The target is the carrier domain of the reducing polyketide synthase Preu2 from Preussia isomera.

Target sequence: SSSHDIIRNGLVERLSVLLQVDVKQIDEDISLLDMGIDSLVASEIGSWARKELRVQIPHSMIFGGASVANIVDFAVAHL

Starting nanobody sequence: QVQLVESGGGLVQPGRSLRLSCAASGYTIRIIRMAWYRQAPGKQRELVASIYNGGRTNYADSVKGRFTISRDNGKNTVYLQMNSLKPEDTAVYYCNVKKDDYWGQGTQVTVSS

The predicted pose of the binder on its target:
């Protein structure tokens, strides 16, 4: 629960910077694809996850339509 | 806070077209989801079309094939091209960013002979 919250807030904050959107617009159930993620942003999210969480998020997960919630669940499960 | 400005409404004859615009004026922040809703007198506001920053679109069944939503990423502007207008399309059309949080003031579309 607190791990979920910490990771979610970090991911949302990182996405807001990378996509130049207000954090209030990021619903955790919206897919990263719908947010307009491209390969560069996906690489930055992957790098963030590796550096900050020591978790490797598959690019196939991101481009397969994963939401923030999906990525957070994955990250928590692989801590 | 997003400020939304709708334009392009008017009075037109059945079968004609209109193009509505909605801009997030004074804003440099990108908008993830933009949508058009409409409300006819005595009816509930209904979703007409939506578009995500990633390009995915959705349409109400009543407008599929006639209306097209699009966006201009360089201007934070979304458009609704309304072709083959019918009297039942008469409504105030509202621009919306993220359901229930941000709304424009609306633009009247009236389709009558």
């Amino acid at each position: 629960s607190s791990s979920h919250d910490i990771i979610r807030n970090g991911l949302v904050e990182r996405l807001s910077v990378l996509l130049q959107v207000d954090v209030k617009q990021i619903d955790e159930d919206i897919s990263l694809l719908d947010m307009g993620i491209d390969s560069l942003v996906a690489s930055e999210i992957g790098s963030w996850a590796r550096k900050e969480l020591r978790v490797q998020i598959p690019h196939s997960m991101i481009f397969g339509g994963a939401s923030v919630a999906n990525i957070v669940d994955f990250a928590v499960a692989h801590l | 806070q997003v400020q939304l400005v709708e334009s392009g409404g008017g009075l037109v004859q059945p079968g004609r077209s209109l193009r509505l615009s909605c801009a997030a004026s004074g804003y440099t922040i990108r908008i993830i989801r933009m949508a058009w809703y409409r409300q006819a007198p005595g009816k509930q506001r209904e979703l007409v079309a939506s578009i995500y920053n990633g390009g995915r679109t959705n349409y109400a069944d009543s407008v599929k094939g006639r209306f097209t939503i699009s966006r201009d990423n360089g201007k934070n502007t979304v458009y609704l091209q309304m072709n083959s207008l019918k009297p039942e399309d008469t409504a105030v059309y509202y621009c919306n960013v993220k359901k229930d949080d941000y709304w424009g003031q609306g633009t009247q579309v009236t389709v009558s002979s």

All structures and binding effects described here are computed, and only experiments could confirm them.

The first trial makes I32K in the binder's CDR1. Ile32 rests against the target's Val21, Gln25 and Met35, and its backbone hydrogen-bonds to Gln25. Predicted affinity falls sharply, and the starting design remains the parent. The variant has no reliable binding pose, probably because a charged amine is poorly tolerated against this largely nonpolar patch.

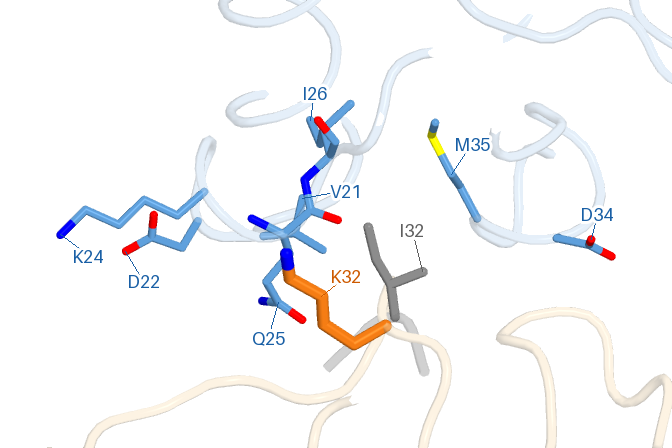
I32K near target Val21, Gln25 and Met35, with the old side chain gray, the new one orange and target residues blue. Dashes in these pictures mark polar contacts in a single prediction; only those that persist from model to model count as bonds in the text.

The next mutation, I31L, alters the neighboring CDR1 residue, which only grazes target Gln25. Predicted affinity is essentially unchanged, and the parent is kept. Leucine makes the same marginal contact, as is reasonable for an isomer of similar hydrophobicity.

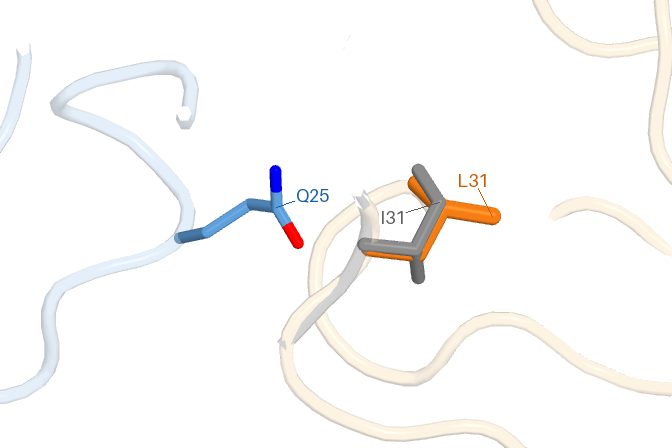
I31L beside target Gln25.

I31N puts a polar amide in place of that same isoleucine at the edge of target Gln25. This is expected to reduce affinity greatly, and no dependable complex emerges. So faint a contact cannot explain the loss; Ile31 may instead support the shape of CDR1 through its hydrophobic bulk.

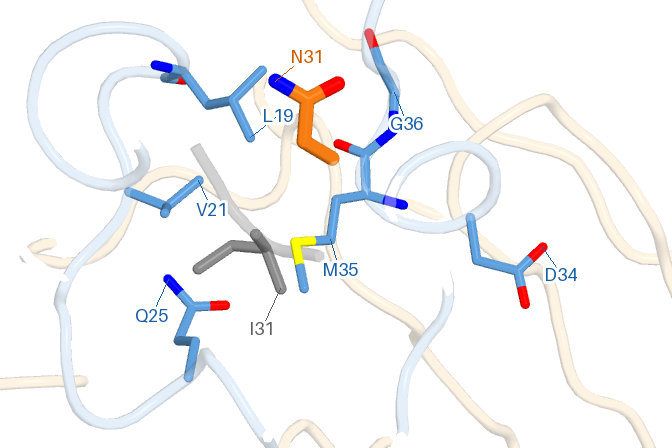
I31N with target Leu19, Val21, Gln25 and Met35.

I31S+R56Y changes Ile31 together with Arg56 of CDR2, which lies against target Asp34 and forms a salt bridge with it. Predicted affinity is far lower than the parent's, and the binder cannot be placed with confidence. Either a small polar residue at position 31 or the loss of the charge pair could be responsible, and the trial does not separate them.

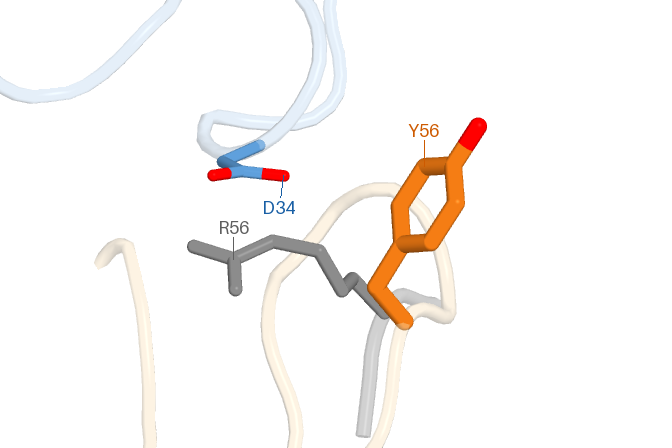
R56Y beside target Asp34.

With I31E, a carboxylate replaces the isoleucine that skims target Gln25. Predicted affinity falls steeply, leaving the pose uncertain. As with asparagine, lost hydrophobic character is a plausible cause, and a negative charge near target Asp34 may add to the cost.

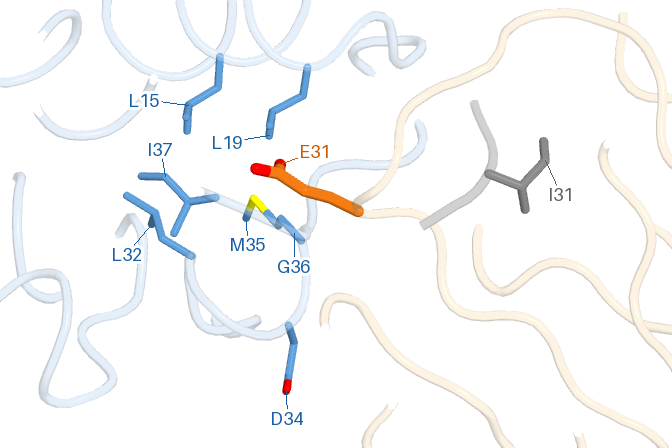
I31E with target Leu19, Asp34, Met35 and Ile37.

G54R adds a long, cationic side chain to CDR2, where Gly54 shares a main-chain hydrogen bond with target Asp34. The mutation is expected to reduce affinity severely, and it yields no trustworthy pose. Although arginine could in principle pair with the aspartate, the close approach of the two backbones may leave it too little room.

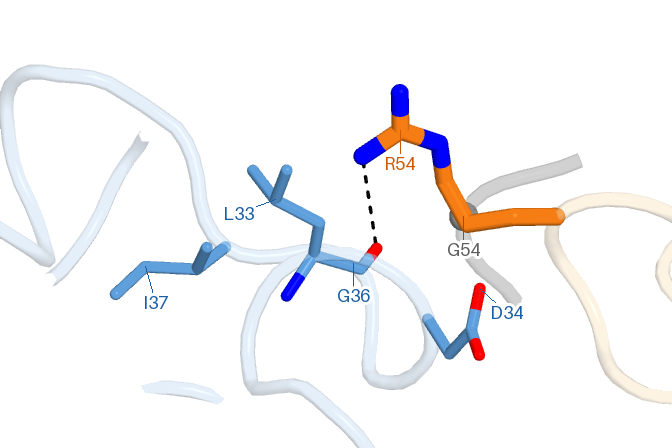
G54R with target Leu33, Asp34, Gly36 and Ile37.

G54L places an uncharged, branched side chain at the same backbone contact with target Asp34. Predicted affinity is again much lower, with no well-defined complex. That leucine behaves like arginine suggests a problem of size or backbone geometry more than of charge.

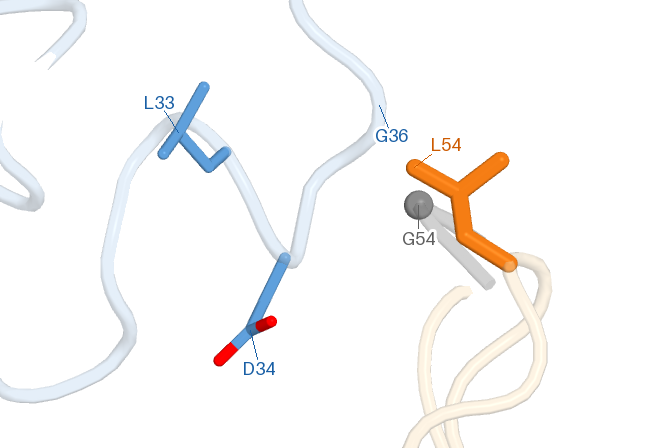
G54L with target Leu33, Asp34 and Gly36.

G54F+K98Y introduces aromatic rings at Gly54, the backbone partner of target Asp34, and at Lys98 in CDR3, which just reaches target Lys24. A large fall in predicted affinity follows, and the binding mode is unresolved. The earlier results at position 54 make the phenylalanine the likelier cause, though neither mutation is tested alone.

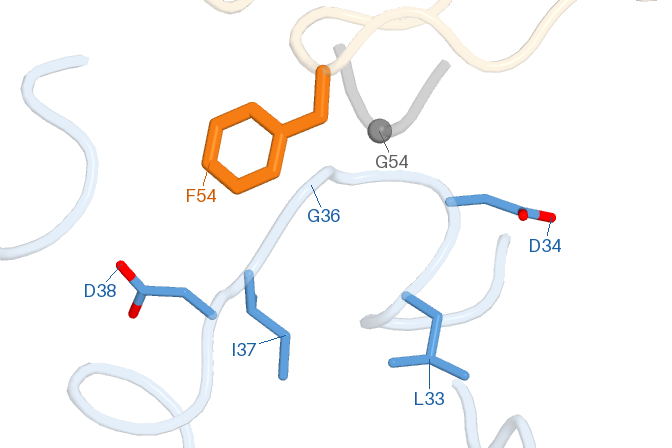
G54F with target Leu33, Asp34, Gly36, Ile37 and Asp38.

G54S gives that glycine, still bonded to the main chain of target Asp34 in the parent, a small polar side chain. Predicted affinity is lower, though less drastically than with the larger residues. Ser54 keeps the backbone bond, packs against Asp34 and adds a hydrogen bond to it, so the contacts do not account for the decline. The loop may favor a conformation that glycine adopts most easily.

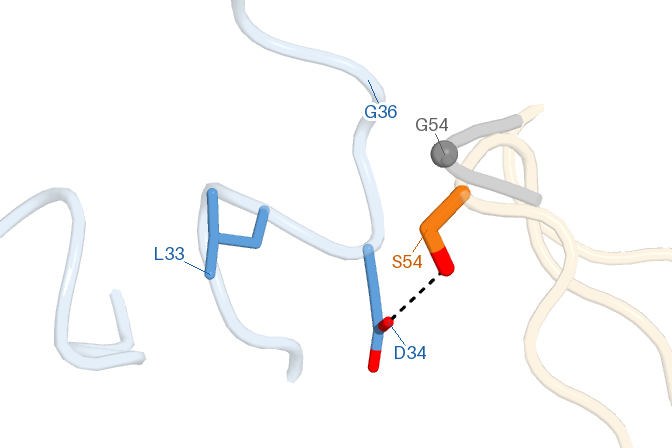
G54S with target Leu33, Asp34 and Gly36.

K98F exchanges the CDR3 lysine that brushes target Lys24 for a nonpolar ring. Predicted affinity holds about level, so the starting design is still the parent. Phe98 finds no lasting contact, while the binder's Lys99 now lies against target Asp27 and forms a salt bridge. Such a pair may be worth little if it is exposed to water.

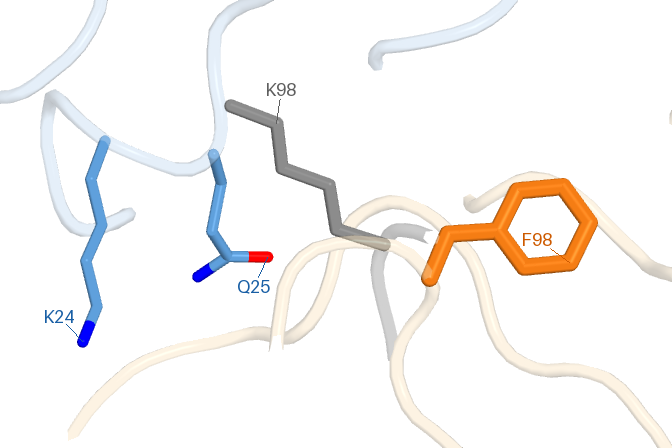
K98F with target Lys24 and Gln25.

Y52K replaces the CDR2 tyrosine that leans on target Ile30 and Asp34. Predicted affinity falls a long way, and the variant lacks a credible pose. Lysine offers a charge complementary to Asp34, but its thin, flexible chain probably cannot replace the broad packing face of the ring.

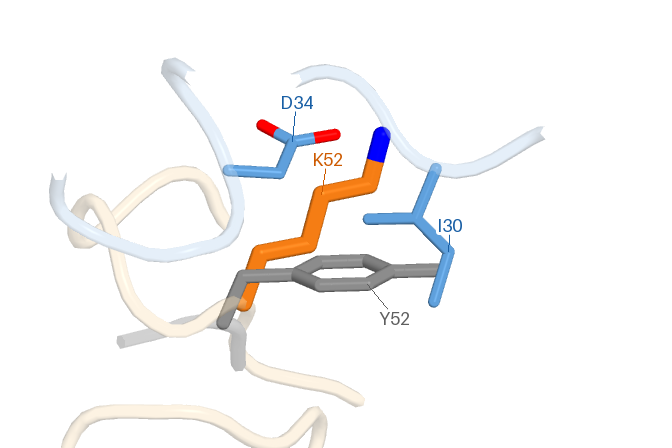
Y52K with target Ile30 and Asp34.

N53Y alters the adjacent CDR2 residue. Asn53 makes a main-chain hydrogen bond with target Asp34, and it both packs against Met35 and hydrogen-bonds to that residue's backbone. The mutation is expected to enhance affinity, and this design becomes the parent. Tyr53 keeps the bond to Asp34 and gives up the one to Met35, but now covers both Met35 and Gly36. In CDR1, Arg30 gains packing against target Leu19 and Val21 and a hydrogen bond to the Leu19 backbone. A flat ring suits the surface left open by a glycine, and this wider contact, together with the closer fit of Arg30, probably outweighs the lost bond.

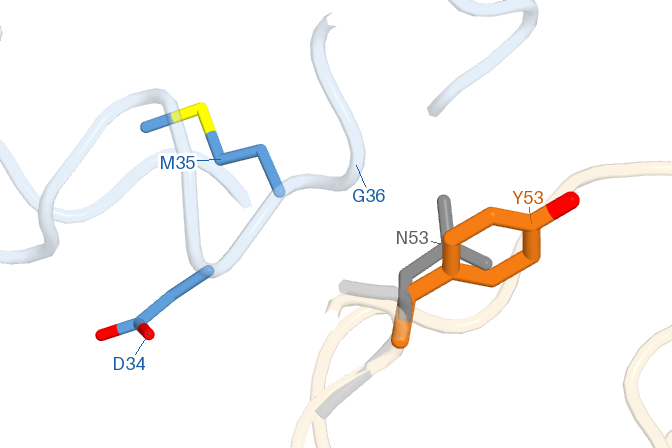
N53Y with target Asp34, Met35 and Gly36.

Y27I+Y52R removes two binder tyrosines: Tyr27 in CDR1, which lightly meets target Gln25, and Tyr52, which rests on target Ile30 and Asp34. Predicted affinity is far lower, no convincing complex forms, and neither mutation is kept. The resemblance to Y52K suggests that a cationic chain is a poor substitute for the ring at position 52, but a cost from Y27I cannot be excluded.

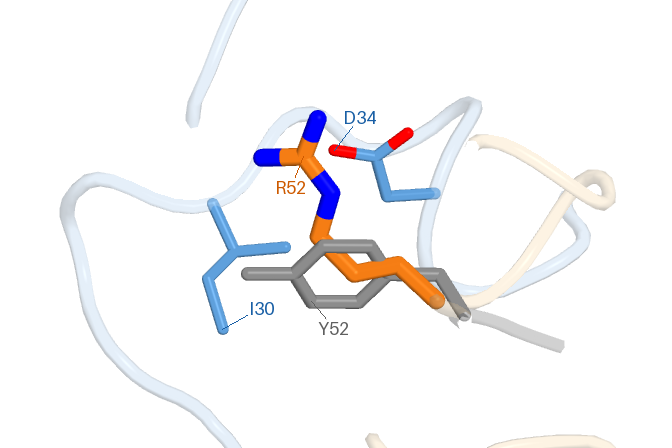
Y52R with target Ile30 and Asp34.

I29G strips the side chain from a CDR1 residue that, in this parent, packs against target Asp22. Predicted affinity rises, and the mutation joins N53Y in a new parent. Gly29 has only a glancing contact with target Gln20, so added packing is not the explanation. Removing a stiff, beta-branched residue may let the loop settle more comfortably.

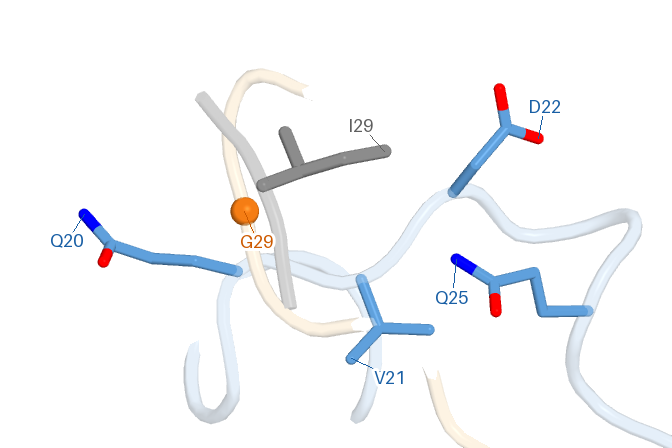
I29G with target Gln20, Val21, Asp22 and Gln25.

I31F enlarges the CDR1 isoleucine that still only grazes target Gln25. There is no appreciable change in predicted affinity, and the parent keeps Ile31. Phe31 touches Gln25 just as lightly, while the binder's Tyr27 gains a hydrogen bond to the backbone of target Asp22. Taken with the earlier variants, this suggests that position 31 needs hydrophobicity more than a particular shape.

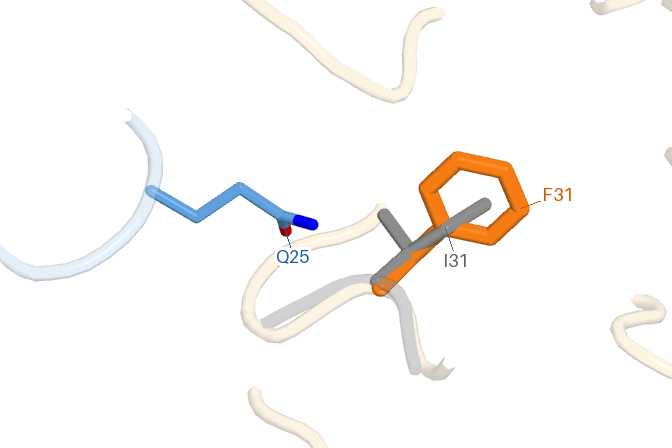
I31F beside target Gln25.

G29L+K98G adds a side chain at Gly29, which scarcely meets target Gln20, and removes that of Lys98, which is in faint contact with target Lys24. Predicted affinity is higher, and both mutations are carried forward. Leu29 packs against target Gln20 and Asp22, whereas Gly98 has no persistent contact. Leucine branches farther from the backbone than isoleucine and may supply packing with less strain, while losing Lys98 may ease repulsion from Lys24. Neither mutation can be credited separately.

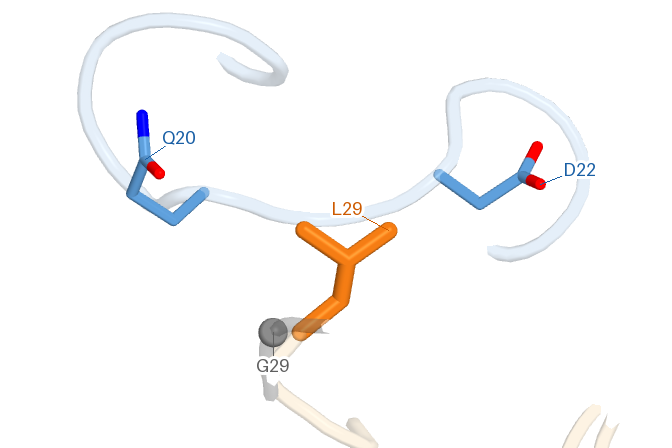
G29L with target Gln20 and Asp22.

The best design overall carries I29L+N53Y+K98G relative to the start. Its predicted affinity is much higher than that of the starting nanobody, and its interface is modelled with confidence.

Final sequence: QVQLVESGGGLVQPGRSLRLSCAASGYTLRIIRMAWYRQAPGKQRELVASIYYGGRTNYADSVKGRFTISRDNGKNTVYLQMNSLKPEDTAVYYCNVGKDDYWGQGTQVTVSS

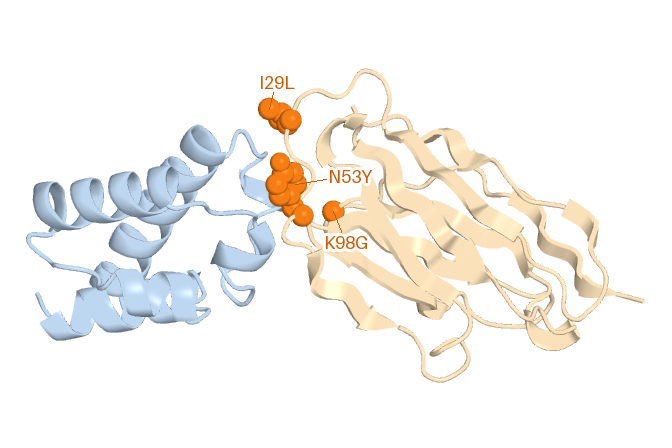
The whole final complex, with the target pale blue, the binder pale orange and the side chains that differ from the start as orange spheres.

Against this target, the predictions favor an interface carried by CDR1 and CDR2. In CDR1, they favor a nonpolar Ile32 seated on target Val21, Gln25, Ile26 and Met35. Arg30, never itself varied, packs against target Leu19 and Val21 and hydrogen-bonds to the backbone of Leu19, Met35 and Gly36, while its own backbone bonds to Gln20 and Gln25. Position 31 hardly contacts the target yet appears to need a hydrophobic residue, with isoleucine, leucine and phenylalanine all serving. At position 29, glycine is preferred to isoleucine, and leucine does better still when accompanied by Gly98 in CDR3.

In CDR2, the favored arrangement surrounds target Asp34. It has aromatic rings at position 52, against Ile30 and Asp34, and at position 53, over Met35 and Gly36. Residues 53 and 54 pair with the Asp34 backbone, and Arg56 forms a salt bridge with its side chain, although the worth of that bridge is not isolated. The predictions argue against lysine at position 32, polar or charged residues at 31, a flexible cation in place of Tyr52, and replacing Gly54, even with a residue as small as serine.